Engineer: The target is a cytochrome c domain-containing protein from Gammaproteobacteria: MNRIVTRMTRFAAWVMACGLISISAYAGNTYEGYALFNQSCFLCHGADGKGSGPLAKKLDVSPADLTDGDGSVSDISDRQLFGMIQGTVKHGSGTSAMPQWGLAMPGNQIESIVSFIRFLQKSKHPLLGDPRVGKRVYEDNCAACHGRSGKGDGPLAEVLDLKAMDHTNGAELNKHPNSHLIEIVTFGTPGKSLMPGWKEMLTQDEIIGVISYLRLLPNY

The starting design is an 85-residue minibinder: MPEPTVADLQRIEPLLNPLLLQAKADPHSKTARKLIRATIKVYPSLFDSEPVDVDNDDDEDEDEALREVAERGLERVRERLAAAA

Here is the predicted structure of the unmutated complex.
């Protein structure tokens, strides 16, 4: 009796633990951070994070340039940045004009915003397309080989015994300007790999969109 | 100035929400006061700001009226977003 209950209890706890480990629930998701930033941070920081949003000129203290790799935001830890966005940690010596986002956002969303801010600091290439369009294009056309998370572990990669590129390394992606990635997606890599050209199947907006989404697949 | 786009409304709504929560918890919050006034200045067509002087960023005597202006503005933003869906 007790041994069966103990095993059922351990089994139920194991199943619950496995069920809670969902890839879609990852904290620090850079794409989710892009979406939240564009929704919540944009009015002050602007789309590029440089502090030139529509509200910036109406504020006593200019919003920080979040892209400055040598600035005060780049010098603080992710935990400190999380706390400042949440509203539990003061930043610097001055009066903060930033909302207490912890009142409206769960912590995993704030972690995703932190990941996107680090993308803005570490990426050497702008987002030329719409990553939301790119996400749809990627899931419909690319994930079969490259995987939903961009690790090169898609189901067709296994079946075809091929090595699809792993897009989860941000430093590696930084080596490739947008023009180079556009060329690869547009024409493929004939003679070098099984990566097809997509010129006849995707619009230019879809191609630059998927490249923009691709740059948001690494965690930062 | 130009009317707010749907994209503008989709950004104003999530900004005003935590500001109003913050103002409820701290009725004289400088952060809420300044950010609400800035929002009204940039998007004046969304707000009936007559009860408050939006150009006086440090006037805490108007903080209750300012919260009410912002609440009506948020309600209007949500109505327009619902109509656009």
């Amino acid at each position: 009796m007790n041994r069966i209950v103990t095993r059922m209890t351990r089994f139920a706890a194991w199943v619950m633990a496995c069920g809670l480990i969902s890839i879609s629930a990852y904290a620090g998701n850079t794409y989710e951070g892009y979406a939240l930033f564009n929704q919540s941070c944009f009015l002050c920081h602007g789309a590029d994070g440089k502090g030139s949003g529509p509200l910036a000129k109406k504020l006593d203290v200019s919003p920080a340039d979040l892209t400055d790799g040598d600035g005060s935001v780049s010098d603080i830890s992710d935990r400190q940045l999380f706390g400042m966005i949440q509203g539990t940690v003061k930043h610097g010596s001055g009066t903060s004009a930033m909302p207490q986002w912890g009142l409206a956002m769960p912590g995993n969303q704030i972690e995703s915003i932190v990941s996107f801010i680090r993308f803005l600091q570490k990426s050497k290439h702008p987002l030329l397309g719409d990553p939301r369009v790119g996400k749809r294009v990627y899931e419909d056309n690319c994930a079969a080989c490259h995987g939903r998370s961009g690790k090169g572990d898609g189901p067709l990669a296994e079946v075809l015994d091929l090595k699809a590129m792993d897009h989860t390394n941000g430093a590696e992606l930084n080596k490739h300007p947008n023009s180079h990635l556009i060329e690869i997606v547009t024409f493929g890599t004939p003679g070098k790999s099984l990566m097809p050209g997509w010129k006849e199947m995707l619009t230019q907006d879809e191609i630059i969109g998927v490249i923009s989404y691709l740059r948001l697949l690494p965690n930062y | 100035m130009p009317e707010p786009t749907v994209a503008d409304l989709q950004r104003i709504e999530p900004l005003l929400n935590p500001l109003l929560l913050q103002a409820k918890a701290d009725p004289h919050s400088k952060t809420a006061r300044k950010l609400i006034r800035a929002t009204i200045k940039v998007y004046p067509s969304l707000f009936d700001s007559e009860p408050v002087d939006v150009d006086n960023d440090d006037d805490e005597d108007e903080d209750e009226a300012l919260r009410e202006v912002a609440e009506r503005g948020l309600e209007r933003v949500r109505e327009r977003l619902a109509a656009a869906a």

Where do they meet?

Analyst: The binder's first helix lies across the target's Asn38, Gln39, Phe42 and Leu43 and the stretch from Pro99 to Ala104. Its second helix meets target loops around Pro54 to Asp60 and Ala97 to Pro99. All structures and binding outcomes here are predicted rather than measured.

Engineer: The binder's Ile12, in the first helix, grazes the target's Leu43. How would you describe the impact of isoleucine 12 to leucine?

Analyst: Negligible, most likely. Leu12 rests more fully against Leu43, and the binder's Thr31 picks up the target's Ser96, but these similar hydrophobic side chains seem interchangeable here. Ile12 stays.

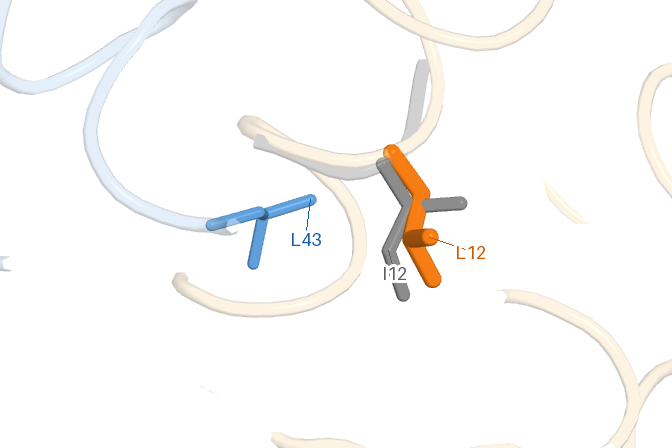
Isoleucine 12 to leucine beside Leu43, with the old side chain gray, the new one orange and the target in blue. Dashes in these pictures mark polar contacts in a single prediction; the description keeps to bonds found in a majority of the models.

Engineer: In the same helix, Arg11 hydrogen-bonds to the backbone and side chain of the target's Asn38 and lies against Gln39, Phe42 and Leu43. Is arginine 11 to alanine affinity-enhancing, affinity-reducing or affinity-neutral?

Analyst: Affinity-reducing, by prediction, so Arg11 stays. The mutant cannot be placed reliably on the target. A methyl group presumably replaces neither arginine's hydrogen bonds nor the packing of its long stem.

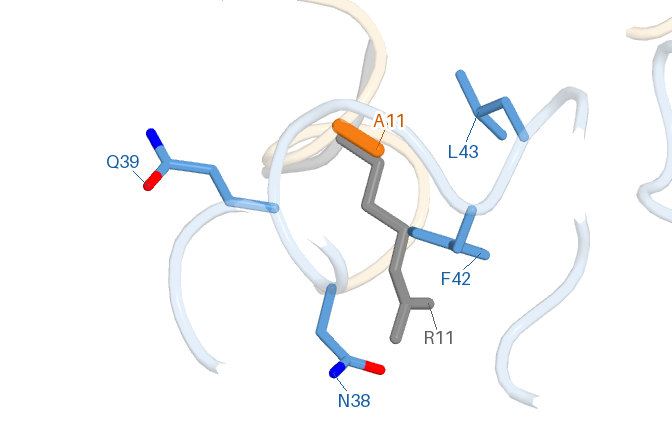
Arginine 11 to alanine, with the target's Asn38, Gln39, Phe42 and Leu43.

Engineer: Ala25, further along that helix, has no consistent contact with the target. What's the likely effect of alanine 25 to glutamine?

Analyst: Likely a gain in binding, making this the best design so far. Gln25 just reaches the target's Gln100 and Leu103, while the binder's Asp58 comes near the like-charged target Asp60. The longer side chain may extend the interface, though such light contacts explain little.

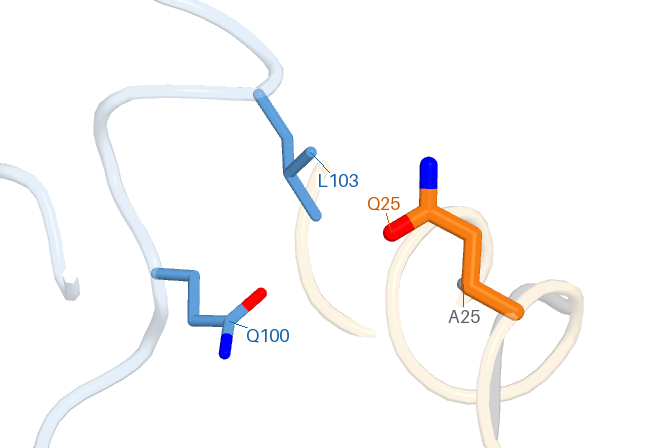
Alanine 25 to glutamine, with the target's Gln100 and Leu103.

Engineer: Back to Arg11 and its hydrogen bonds to the target's Asn38. Does arginine 11 to tyrosine impair binding?

Analyst: Yes, predicted binding is severely impaired, and the mutation is dropped. No dependable bound arrangement emerges. A rigid ring probably cannot reproduce arginine's flexible reach and hydrogen bonding.

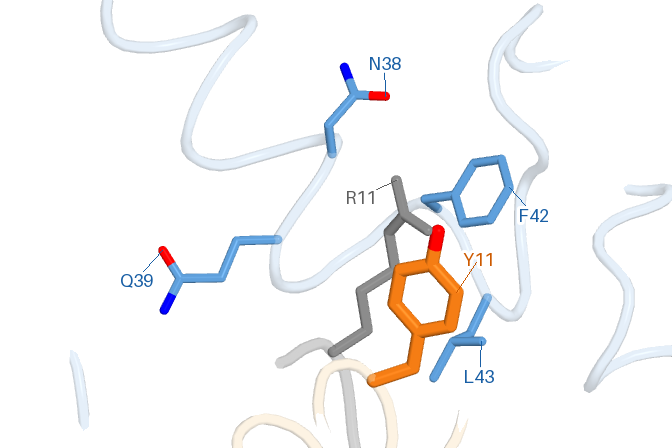
Arginine 11 to tyrosine, with the target's Asn38, Gln39, Phe42 and Leu43.

Engineer: The binder's Leu15, a helical turn on, sits against the target's Leu43 and Trp101. How does leucine 15 to lysine affect the thermodynamic favourability of binding?

Analyst: It is predicted to fall sharply, so Leu15 stays. The mutant's placement is uncertain. The likely cost is putting a charge between hydrophobic side chains, where it would lose its surrounding water without compensation.

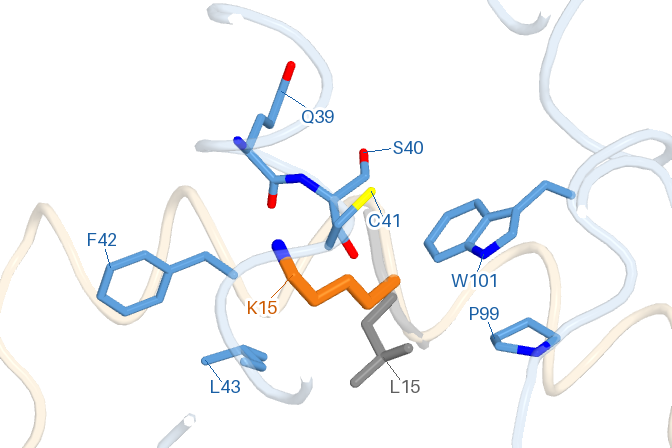
Leucine 15 to lysine, overlaid on the earlier design's pose, with target residues including Phe42, Leu43, Pro99 and Trp101.

Engineer: Gln22, in the binder's first helix, hydrogen-bonds to the backbone of the target's Gln100 and leans on that residue and Leu103. Would glutamine 22 to asparagine strengthen the grip?

Analyst: No, the modelled grip is far weaker, and Gln22 stays. No convincing complex emerges. Asparagine keeps the amide but is one carbon shorter, which may leave that backbone out of reach.

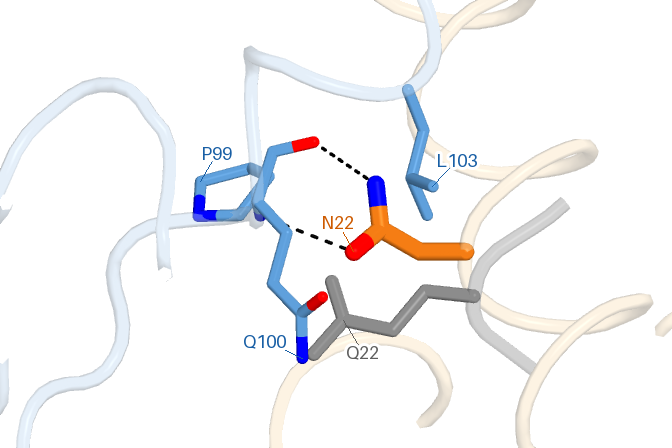
Glutamine 22 to asparagine, with the target's Pro99, Gln100 and Leu103.

Engineer: Gln10, early in that helix, only brushes the target's Gln39. What impact does glutamine 10 to leucine have?

Analyst: Negligible, most likely, and it is not kept. Leucine brushes Gln39 just as lightly, so its hydrophobic surface probably finds little to bury against.

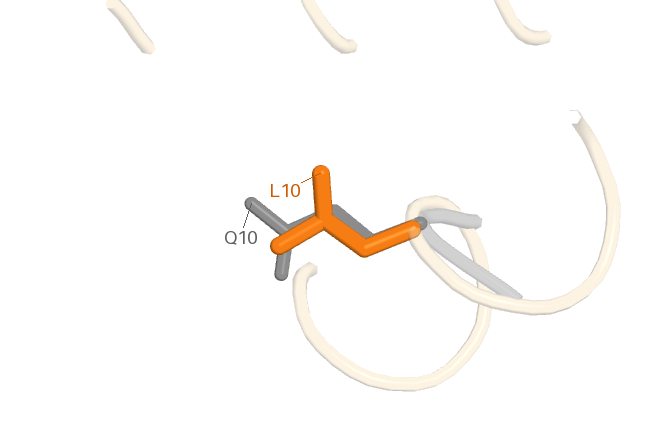
Glutamine 10 to leucine, with no target residue near enough to draw.

Engineer: In the same helix, Ile12 grazes the target's Leu43 and Pro14 rests on its Gln39. How would you categorise isoleucine 12 to valine together with proline 14 to methionine?

Analyst: Affinity-enhancing, by prediction, and both join the best design so far. Each position keeps its contact. The binder's Leu35 loses the target's Ala97, and its Asp58 is no longer near the target's Asp60. Replacing proline may steady the helix, and less charge repulsion may help, but neither mutation can be credited alone.

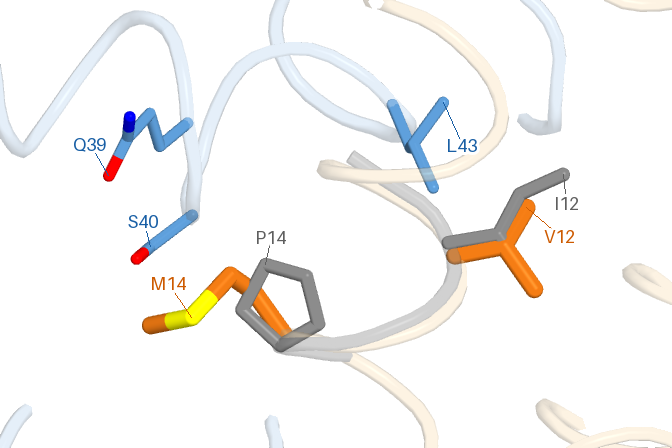
Proline 14 to methionine and isoleucine 12 to valine, with the target's Gln39, Ser40 and Leu43.

Engineer: The binder's Arg11 and Gln22 hydrogen-bond to the target backbone at Asn38 and Gln100, respectively. What's the likely effect of arginine 11 to methionine plus glutamine 22 to methionine?

Analyst: Likely a loss in binding, so neither is kept. The binder shifts, setting Met11 against the target's Leu43, Pro54 and Leu55, and Met22 against Pro99 to Trp101, Leu103 and Ala104. The binder's Asp8 gains a salt bridge to the target's Lys58, but its Leu15 leaves Trp101. The new contacts apparently cannot replace hydrogen bonds that may hold the helix in position.

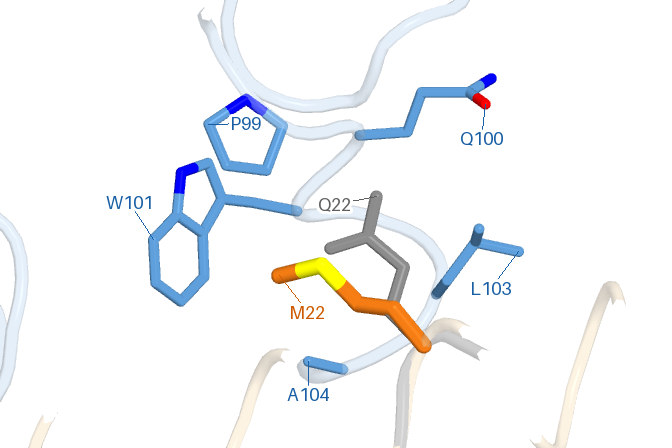
Glutamine 22 to methionine, with the old binder overlaid on the new pose, beside the target's Pro99, Gln100, Trp101, Leu103 and Ala104.

Engineer: Leu21, in the binder's first helix, lies against the target's Leu103. Does leucine 21 to alanine impair binding?

Analyst: No, predicted binding is left intact, though without a gain Leu21 stays. Alanine still meets Leu103, and the binder's Gln25 settles against it too, suggesting that bulk at 21 is dispensable.

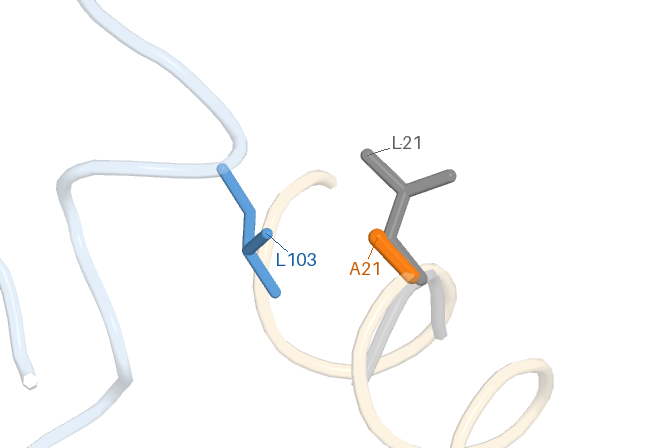
Leucine 21 to alanine, with the target's Leu103.

Engineer: The binder's Val12 skims the target's Leu43, and Tyr43, in a binder loop, presses on that same leucine. How is the favourability of binding affected by valine 12 to isoleucine with tyrosine 43 to aspartate?

Analyst: It drops steeply in the prediction, and the pair is discarded. Ile12 still skims Leu43, but Asp43 has no lasting contact. The binder's Val42 loses the target's Lys58, and its Leu35 trades Leu59 for Ala97 and Met98. Since earlier designs tolerate Ile12, the likelier cause is swapping an aromatic ring for a charge beside a hydrophobic patch.

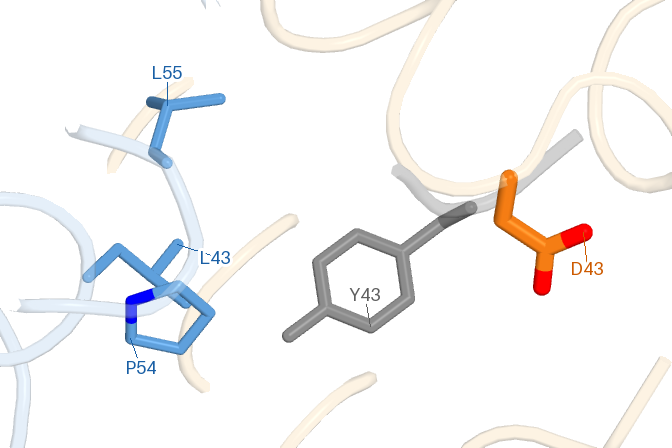
Tyrosine 43 to aspartate, with the target's Leu43, Pro54 and Leu55.

Engineer: The binder's Arg11 bonds to the target's Asn38, while its second-helix Leu35 nestles against the target's Leu59 and Pro99. Would arginine 11 to serine with leucine 35 to alanine strengthen the grip?

Analyst: No, the expected grip is much weaker, so both are dropped. The mutant has no trustworthy docking position. Shortening both side chains probably removes support from both helices, but their shares cannot be separated.

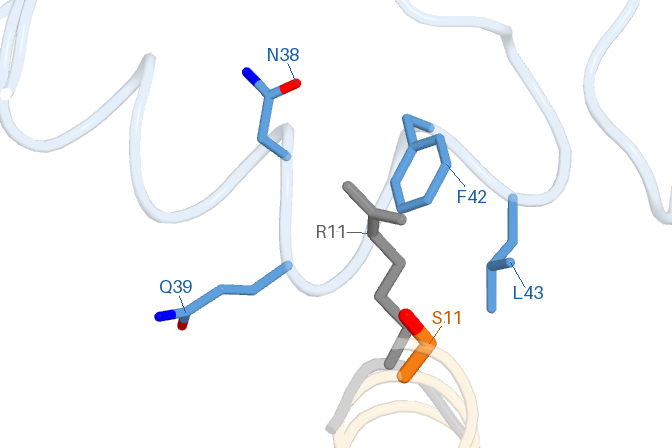
Arginine 11 to serine, with the target's Asn38, Gln39, Phe42 and Leu43.

Engineer: Pro18, in the binder's first helix, touches the target's Pro99, Trp101 and Ala104. How would you describe the impact of proline 18 to valine?

Analyst: Positive, most likely, and this becomes the best design so far. Val18 keeps the same partners, and the binder's Gln25 now rests on the target's Leu103. Valine plausibly suits this nonpolar patch while restoring the backbone hydrogen-bond donor that proline lacks.

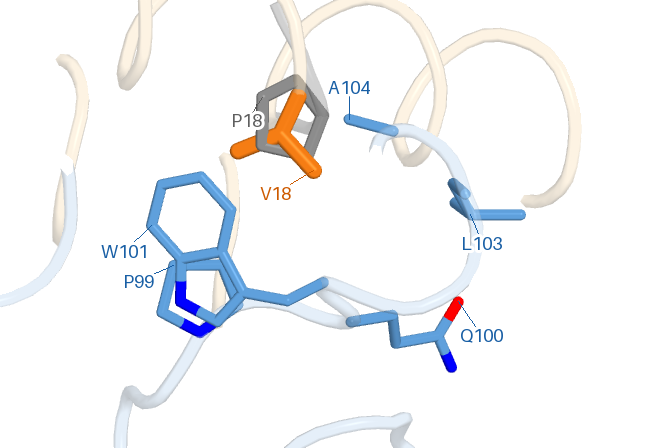
Proline 18 to valine, with the target's Pro99, Gln100, Trp101, Leu103 and Ala104.

Engineer: The binder's Gln10 still brushes the target's Gln39. How would you categorise glutamine 10 to glutamate?

Analyst: Affinity-neutral, as computed, so Gln10 stays. Glutamate makes no regular contact, suggesting that the light touch contributes little.

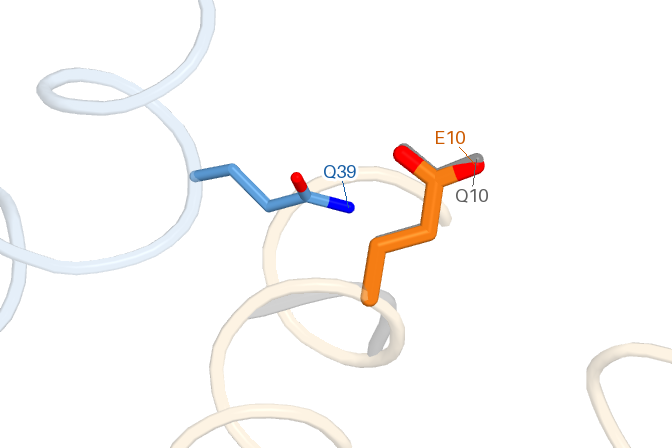
Glutamine 10 to glutamate, with the target's Gln39.

Engineer: Glu50, in a binder loop, has no stable partner on the target. What's the likely effect of glutamate 50 to glycine?

Analyst: Likely no real change, and it is not kept. Glycine finds no partner either, probably because this position lies outside the interface.

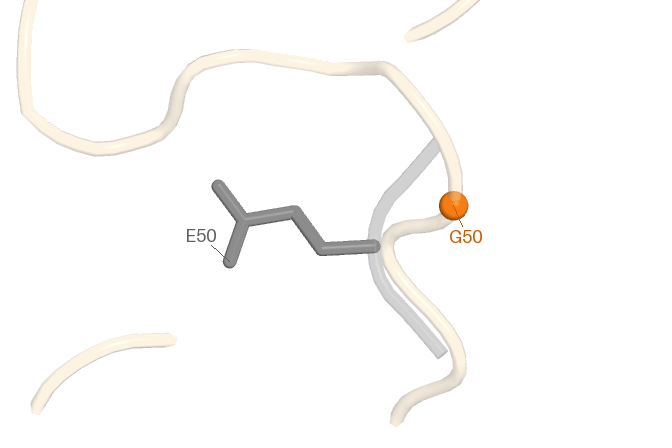
Glutamate 50 to glycine, with no target residue near enough to draw.

Engineer: The binder's Leu21 meets the target's Leu103, and its second-helix Thr31 meets the target's Ala97 and Met98. Does leucine 21 to tyrosine with threonine 31 to tryptophan impair binding?

Analyst: Yes, modelled binding is impaired, and neither is kept. Tyr21 retains Leu103, while Trp31 hydrogen-bonds to the target's Ser96 and lies against it and Ala97. However, the binder's Val18 loses Pro99 and Ala104, and its Gln22 loses Leu103. One or both large rings may ease the first helix out of place.

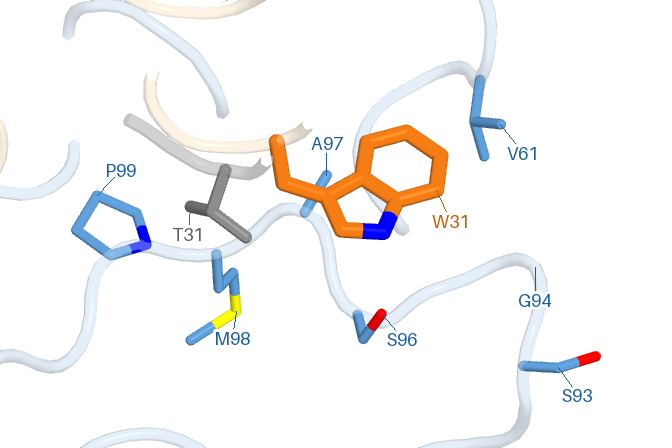
Threonine 31 to tryptophan, with target residues including Ser96, Ala97, Met98 and Pro99.

Engineer: Which design comes out best overall?

Analyst: The one combining alanine 25 to glutamine, isoleucine 12 to valine, proline 14 to methionine and proline 18 to valine. It is predicted to bind far better than the start, with a confidently modelled interface: MPEPTVADLQRVEMLLNVLLLQAKQDPHSKTARKLIRATIKVYPSLFDSEPVDVDNDDDEDEDEALREVAERGLERVRERLAAAA

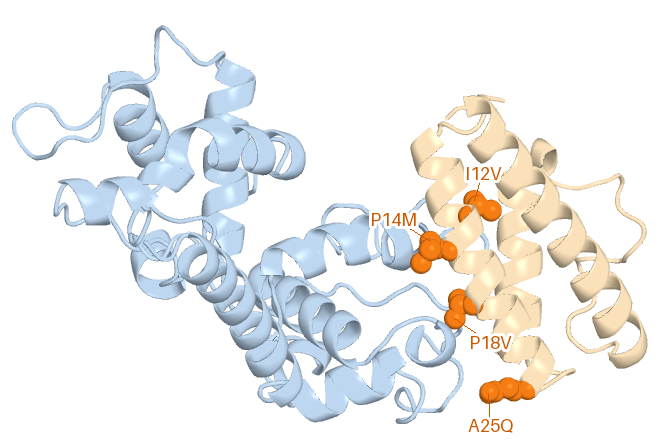
The final complex, with the target pale blue, the binder pale orange and side chains that differ from the start as orange spheres.

Engineer: What does this target want from a binder?

Analyst: The predictions favor a hydrophobic centre flanked by hydrogen bonds. The binder's Leu15, Val18 and Leu19 cover the target's Leu43, Pro99, Trp101 and Ala104. On either side, long polar side chains, Arg11 and Gln22, reach the target backbone at Asn38 and Gln100, and Gln25 extends the contact at Leu103. The binder's Leu35, Val42 and Tyr43 add nonpolar packing around the target's Leu59, Leu55 and Leu43, though no mutant isolates them. Valine is favored over proline at 18, and Met14 is favored together with Val12.

The predictions argue against replacing Arg11, shortening Gln22 or putting a charge at binder position 15, and probably at 43. They also disfavor large rings at 21 and 31 together. The mutations at 10 and 50, and alanine at 21, make little predicted difference.